Q: The target is a DUF503 domain-containing protein from a Gammaproteobacteria bacterium: MNTEELDQRREGARLIMDRCRRLARKFDVALKSVEWKENLEDEHSVFTLVVNIESDSAEIQLAESELRAYCAGKTTQGTDAKLESALNKRY

The starting binder is a nanobody: QVQLVESGGGLVQAGGSLRLSCAASGIIFSDYRMAWYRQDPGKQRALVARIARKGATIYDDSVKGRFTISRDNAKNTVHLQMNSLKPEDTAVYYCNARRVDTGVDYWGQGTQVTVSS

Here is the predicted structure of the unmutated complex.
């Protein structure tokens, strides 16, 4: 993976966490934390976002290509749907 | 004194509709996230639908497209429109008010919904 692609991955990952926080505020969800399970610099085809809500947590698997696409503003609706589903778990 | 009073439950045939209402008093209603939960015998209460202070909604997958939660801040009420009812929707339904910044919860007494085949 070249430096530009790694930078896109990092920025996409940051934007996804920010989106998760904004969605939590929109839905009045008490978000404790949102964090990546894997090191973003390691070579993985799938990354896991851990969403901690009050007394529970949800895990979202996102393809590496989804992170880079999110940075470019592409396919964000699919990723946003995964975030909403995690926040919408029975709490 | 805070009160949440549910109404609109009852017996209905499968395929029918009910509209649940919850009247709130003793709170600043617009500060609260509102929800409907259901409880089956011997189980913990389960979220059916939730509506944020600004109106964003969340539904359990089993009721999406059939149930609609709404709130009227002027009347201090939250409603659950229940369409295309199924026997598995049979439960006691509870109104819940939660102040997200403090975590304080209030609960109604519940209203029975029974859906016959």
């Amino acid at each position: 993976m070249n430096t530009e692609e790694l930078d896109q991955r990092r920025e996409g990952a940051r934007l996804i966490m920010d989106r998760c926080r904004r969605l939590a505020r929109k839905f009045d969800v008490a978000l404790k934390s949102v964090e990546w399970k894997e090191n973003l610099e390691d070579e993985h085809s799938v990354f896991t976002l851990v969403v901690n809500i009050e007394s529970d947590s949800a895990e979202i698997q996102l393809a590496e290509s989804e992170l880079r696409a999110y940075c470019a503003g592409k396919t964000t609706q699919g990723t946003d749907a995964k975030l909403e589903s995690a926040l919408n778990k029975r709490y | 004194q805070v009160q949440l009073v549910e109404s609109g439950g009852g017996l209905v045939q499968a395929g029918g509709s009910l509209r649940l209402s919850c009247a709130a008093s003793g709170i600043i209603f617009s500060d609260y996230r509102m929800a409907w939960y259901r409880q089956d015998p011997g189980k913990q209460r389960a979220l059916v639908a939730r509506i944020a202070r600004k109106g964003a909604t969340i539904y359990d997958d089993s009721v999406k497209g059939r149930f609609t939660i709404s709130r009227d801040n002027a009347k201090n009420t939250v409603h659950l429109q229940m369409n295309s009812l199924k026997p598995e929707d049979t439960a006691v339904y509870y109104c819940n008010a939660r102040r997200v910044d403090t975590g304080v919860d209030y609960w109604g007494q519940g209203t029975q919904v029974t859906v016959s085949s």

Where do they meet?

A: All structures and outcomes here are computed predictions, not measurements. With each chain numbered sequentially, the nanobody's CDR1 and CDR2 loops meet the target's helical Lys26, Phe27 and Asn88 and its loop residues Asp28 and Tyr91. CDR3 reaches the target's Asp28, Ala30 and Glu54. Each round alters the best nanobody so far, called the reference.

Q: Ala52 in CDR2 rests against the target's Phe27 and Asp28. Does Ala52Val improve predicted recognition?

A: No, it worsens sharply, and no reliable pose emerges. Valine's branched side chain probably needs more room than this spot offers.

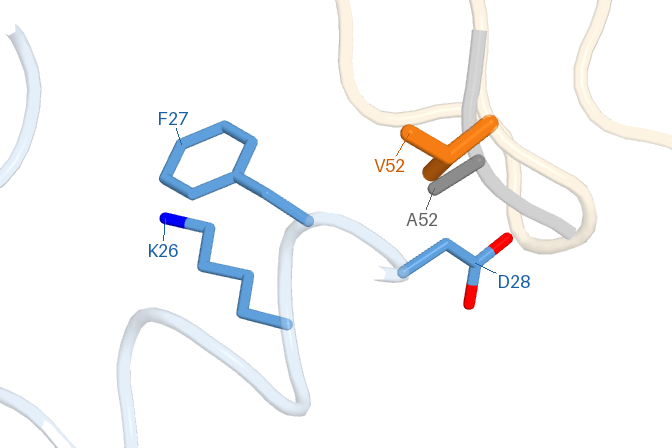
Ala52Val beside the target's Lys26, Phe27 and Asp28, with the old side chain gray, the new one orange and target residues blue. In every panel, a dashed line is a polar contact in that particular model; the discussion ignores those that don't recur across predictions.

Q: In CDR2, Thr57 grazes the target's Phe27, and Ile58 lies against Phe27 and Asn88. With Thr57Ala+Ile58Trp, would predicted binding remain the same?

A: No, it would increase, making this the reference. Ala57 stays peripheral, while Trp58 also reaches the target's Lys89, and the nanobody's Arg50 gains contact with Asn88. The broad indole ring plausibly covers more helical surface, though neither substitution is tested alone.

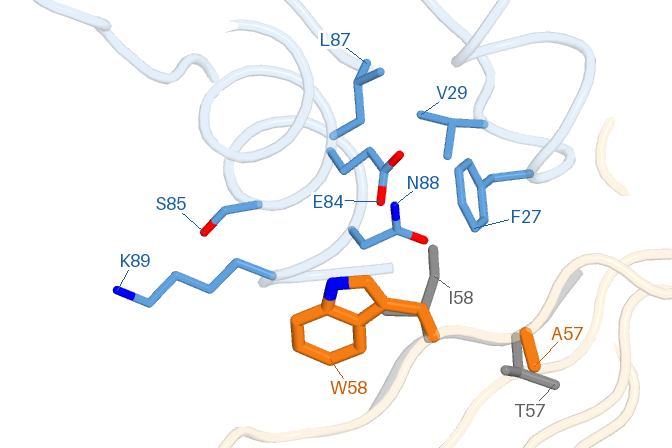
Thr57Ala+Ile58Trp with target residues including Phe27, Asn88 and Lys89.

Q: Arg98 in CDR3 forms a salt bridge with the target's Glu54. Would binding suffer with Arg98Lys?

A: No, it is predicted to hold about steady, and the reference stays. Lys98 finds no lasting partner, and the nanobody's Arg50 and Val100 lose the target's Tyr91 and Ala30, respectively. The bridge seems dispensable in this design.

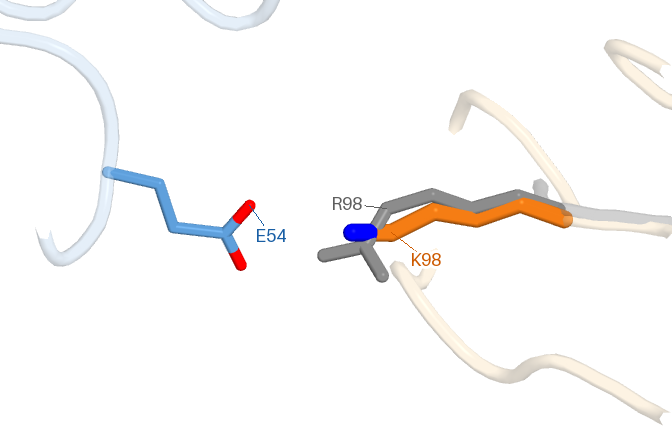
Arg98Lys near the target's Glu54.

Q: Ile28 in CDR1 has no stable target contact, while Arg50 in CDR2 lies against and hydrogen-bonds to the target's Asn88 and Tyr91. Would Ile28Thr+Arg50Ala outcompete the reference?

A: Plausibly yes, by prediction, and it becomes the reference. Neither new residue holds a target contact. The nanobody's Trp58 gains the target's Ser85, Arg98 trades Glu54 for the Tyr91 backbone, and Arg33 loses its bond to the Asp28 backbone. Removing bulky Arg50 may let its neighbors settle better, but Thr28 could also contribute.

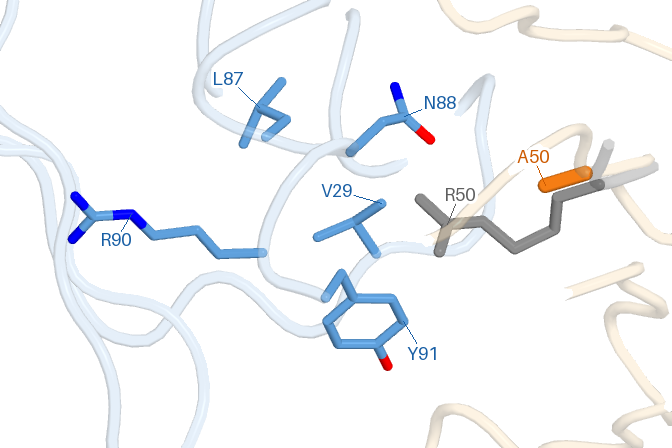
Arg50Ala with target residues including Asn88, Arg90 and Tyr91.

Q: Asp105 in CDR3 has no lasting contact with the target. Does Asp105Ser improve recognition?

A: Yes, predicted recognition improves, and this is the new reference. Ser105 makes no stable contact either, but the nanobody's Arg98 switches from the target's Tyr91 backbone back to Glu54. Removing a negative charge may free that arginine or ease the approach to an acidic patch.

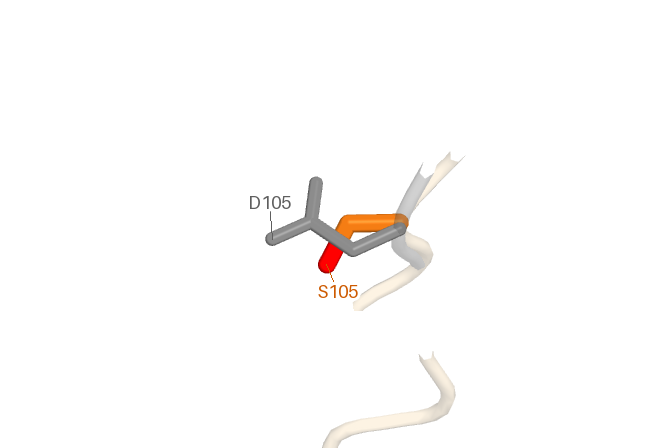
Asp105Ser, with no target residue close enough to draw.

Q: Arg33 in CDR1 now hydrogen-bonds to the target's Phe27 backbone and Asn88, and touches Asp28 and Tyr91. Arg53 in CDR2 holds Asp28 through packing, a backbone hydrogen bond and a salt bridge. With Arg33Lys+Arg53Lys, would binding remain the same?

A: No, it is expected to fall steeply. Lys33 loses the target's Asn88 and Tyr91 and sits near the like-charged Arg90, while Lys53 loses the salt bridge. The nanobody's Tyr37, Leu47 and Trp58 also shed contacts. Charge alone seems insufficient without arginine's flat, multiply bonding tip, though the two effects cannot be separated.

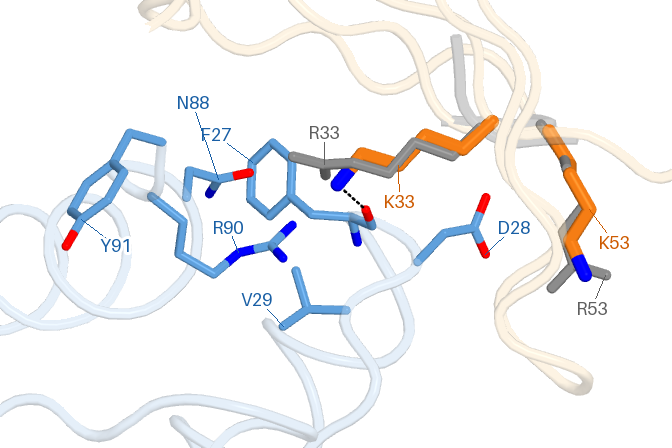
Arg33Lys+Arg53Lys with target residues including Asp28, Asn88, Arg90 and Tyr91.

Q: Arg99 in CDR3 makes no steady target contact. Would binding suffer with Arg99Asp?

A: Yes, predicted binding suffers badly. Asp99 has no steady partner either, so contacts do not explain it. Reversing the charge might disturb the loop or repel the target's acidic residues.

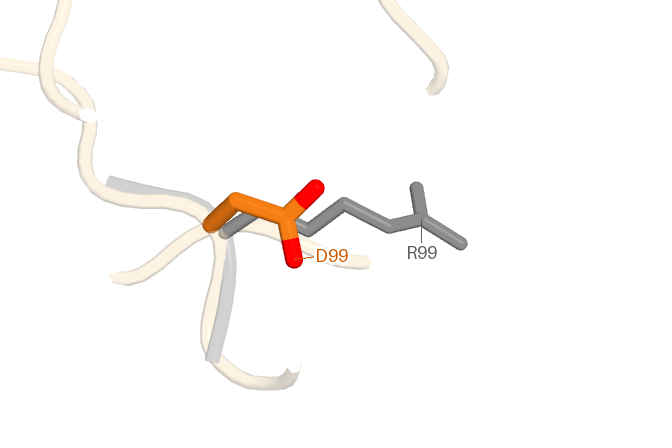
Arg99Asp, with no target residue within drawing range.

Q: The nanobody's Arg33 spans the target's Phe27, Asp28, Asn88 and Tyr91. Would Arg33Asn outcompete the reference?

A: No, it is predicted to lose by a wide margin. Asn33 bonds to the backbone of the target's Phe27 and Asp28 but misses Asn88 and Tyr91. The nanobody's Arg53 also loosens on Asp28, and Tyr37 loses the Tyr91 backbone. As with lysine, the link across the site breaks, suggesting that arginine's reach and bonding pattern both matter.

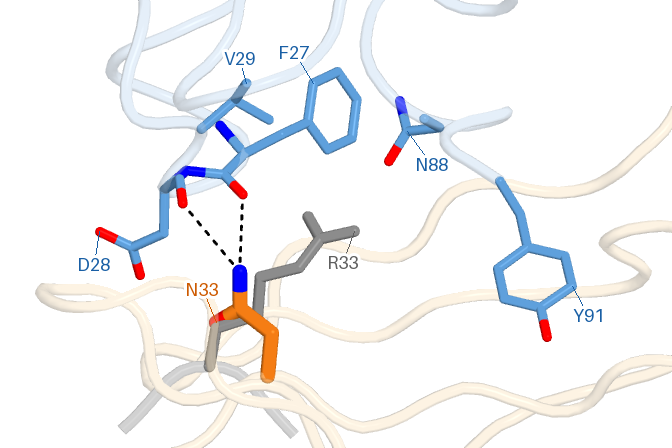
Arg33Asn with the target's Phe27, Asp28, Val29, Asn88 and Tyr91.

Q: The nanobody's Trp58 covers the target's Phe27, Glu84, Ser85, Asn88 and Lys89, and Gly103 in CDR3 brushes Glu54. Does Trp58Phe+Gly103Trp improve recognition?

A: No, predicted recognition is far worse. Phe58 touches the same residues, and Trp103 adds packing against the target's Ala30 and Glu54, so the contacts give no clear cause. The smaller ring may fit less snugly, or CDR3 may need glycine's flexibility.

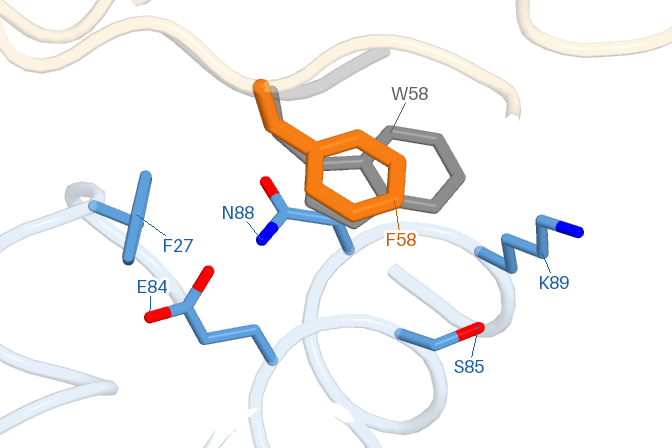
Trp58Phe with the target's Phe27, Glu84, Ser85, Asn88 and Lys89.

Q: Ala56 in CDR2 sits against the target's Lys26 and Phe27, and Thr102 in CDR3 skims Glu54. With Ala56Ser+Thr102Trp, would binding remain the same?

A: No, modelled binding drops greatly. Ser56 keeps alanine's contacts, and Trp102 finds no stable partner. A hydroxyl may suit that greasy spot poorly, or tryptophan may disturb CDR3, but the contacts do not settle it.

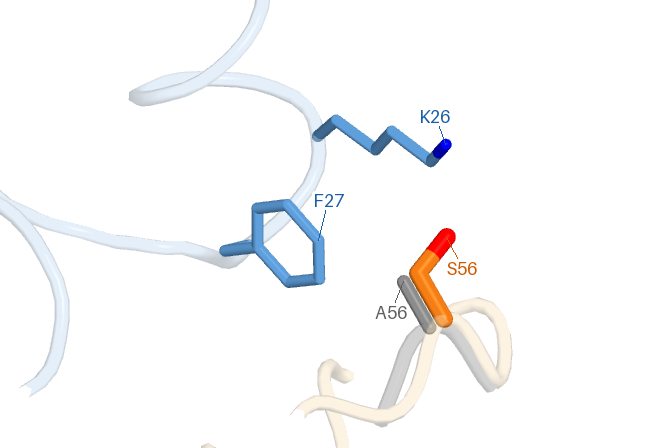
Ala56Ser beside the target's Lys26 and Phe27.

Q: The nanobody's Ala52 meets the target's Phe27 and Asp28, while Ala57 only grazes Phe27. Would binding suffer with Ala52Asn+Ala57Ile?

A: Yes, severely in the prediction, with no dependable pose. Together with the valine result, this suggests that position 52 has little spare room, although Ile57 may add to the loss.

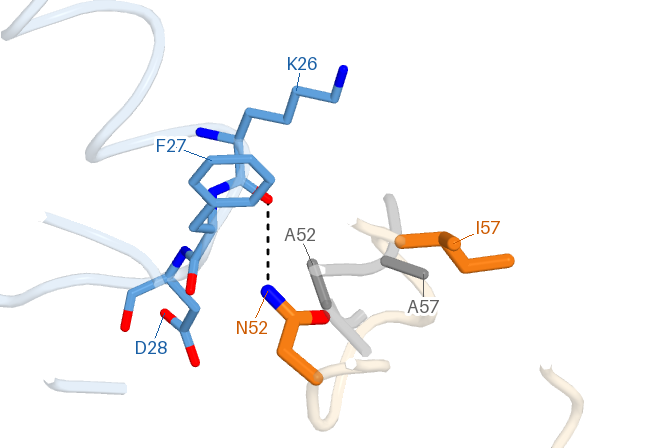
Ala52Asn+Ala57Ile near the target's Lys26, Phe27 and Asp28.

Q: The nanobody's Trp58 lies across the target's Phe27 and the helix bearing Asn88, while Arg98 pairs with Glu54 and touches Tyr91. Would Trp58Phe+Arg98His outcompete the reference?

A: No, it is expected to lose, though less heavily than the earlier Phe58 variant. Phe58 and the framework's Asp60 both lose the target's Lys89, the latter giving up a salt bridge. His98 hydrogen-bonds to Glu54 and Tyr91 but forms no salt bridge. Weaker charge pairing or the smaller ring at 58 could be responsible.

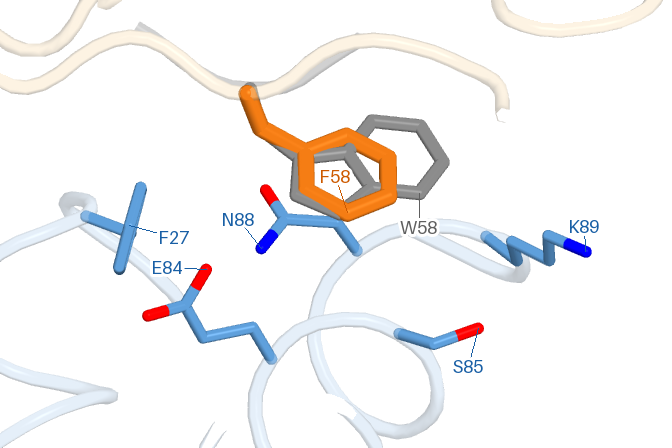
Trp58Phe among the target's Phe27, Glu84, Ser85, Asn88 and Lys89.

Q: The nanobody's Arg53 and Arg98 pair with the target's Asp28 and Glu54, respectively. Does Arg53Tyr+Arg98Lys improve recognition?

A: No, predicted recognition deteriorates sharply, and the pose is uncertain. Lys98 is tolerated in an earlier reference, so suspicion falls on Tyr53, which cannot form a salt bridge, but this pair does not isolate it.

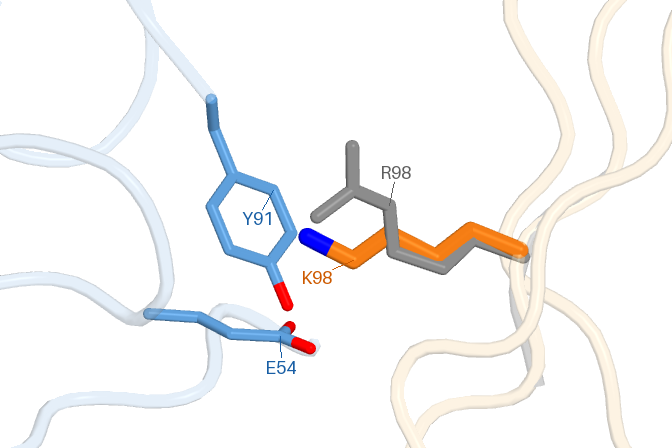
Arg98Lys near the target's Glu54 and Tyr91, with the variant laid onto the reference's pose.

Q: The nanobody's Ala56 touches the target's Lys26 and Phe27, and Trp58 stretches from Phe27 to Lys89. With Ala56Val+Trp58Ile, would binding remain the same?

A: No, a large decrease is predicted. Val56 keeps its neighbors, but Ile58 reaches only the target's Phe27 and Asn88. The nanobody's Arg33 loses its hydrogen bonds and Asp60 its salt bridge, although Leu47 gains the target's Tyr91. Reduced helix coverage is a likely cause, and crowding by valine is another.

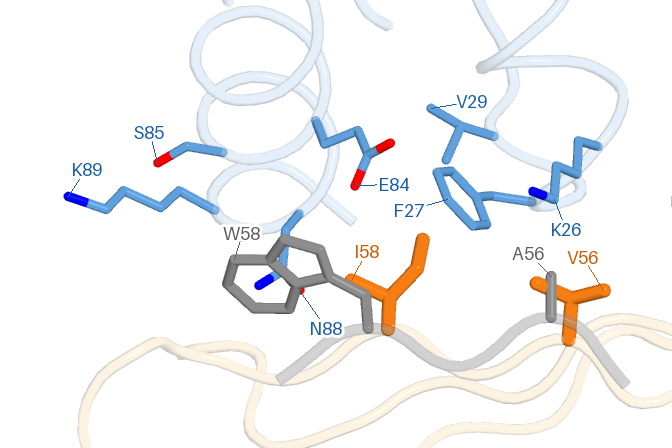
Ala56Val+Trp58Ile with target residues including Lys26, Phe27, Asn88 and Lys89.

Q: The nanobody's Arg33 and Arg53 converge on the target's Asp28. Would binding suffer with Arg33Phe+Arg53Asn?

A: Yes, predicted binding suffers heavily, and no trustworthy pose appears. Both positive charges beside that aspartate are gone, and phenylalanine's ring cannot replace arginine's hydrogen bonds, so either substitution could contribute.

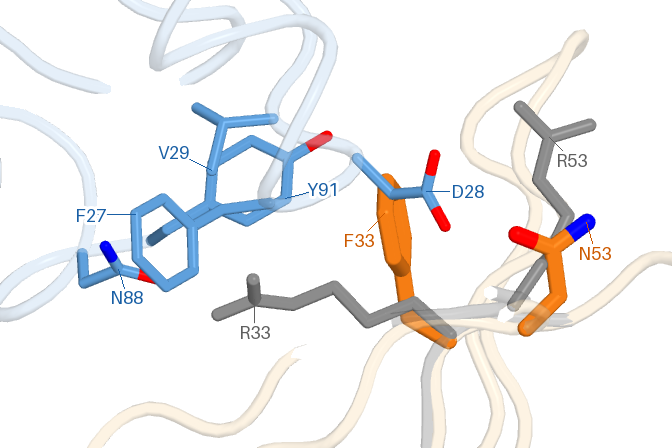
Arg33Phe+Arg53Asn laid onto the reference's pose, with target residues including Phe27, Asp28, Asn88 and Tyr91.

Q: The nanobody's Arg53 packs, hydrogen-bonds and pairs its charge with the target's Asp28. Would Arg53His outcompete the reference?

A: No, it is predicted to fall far behind. His53 still touches and hydrogen-bonds to Asp28, but the salt bridge disappears, as does the nanobody's Tyr37 bond to the target's Tyr91. A shorter, mostly neutral side chain seems a poor replacement for the charge pair.

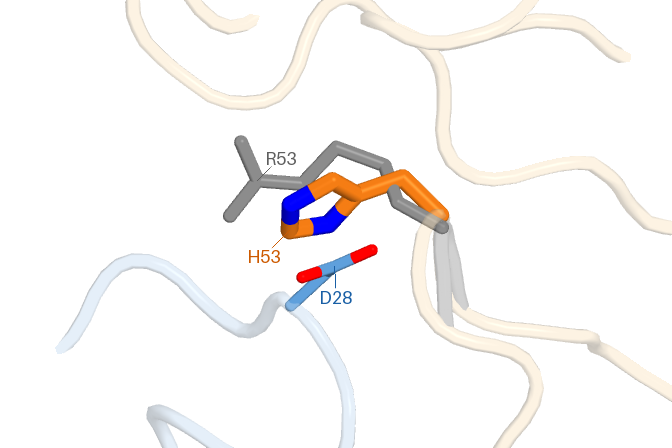
Arg53His beside the target's Asp28.

Q: Which design comes out best?

A: The reference from round five, carrying Ile28Thr+Arg50Ala+Thr57Ala+Ile58Trp+Asp105Ser, has a confidently modelled interface and is predicted to bind far better than the start.

Its sequence is: QVQLVESGGGLVQAGGSLRLSCAASGITFSDYRMAWYRQDPGKQRALVAAIARKGAAWYDDSVKGRFTISRDNAKNTVHLQMNSLKPEDTAVYYCNARRVDTGVSYWGQGTQVTVSS

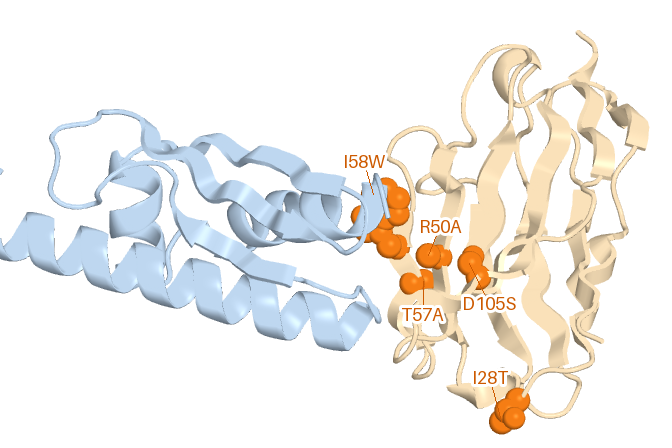
The final complex, with the target pale blue, the nanobody pale orange and side chains that differ from the start as orange spheres.

Q: What does this target want from a binder?

A: The predictions favor arginines at nanobody positions 33 and 53, the first linking the target's Phe27 and Asp28 to Asn88 and Tyr91, the second pairing with Asp28. They favor a tiny side chain at 52 and, on evidence from paired substitutions, alanine at 50 and 56 and a broad tryptophan at 58 against the helices. The framework's Tyr37, Leu47 and Asp60 add support at the target's Tyr91, Asn88 and Lys89. Arg98 pairs with the target's Glu54, though that bridge looks less essential.

They disfavor enlarging nanobody position 52, replacing Arg33 or Arg53 even with lysine, and placing aspartate at 99 or 105. Tryptophan at 102 or 103 is also suspect, though neither is tested alone.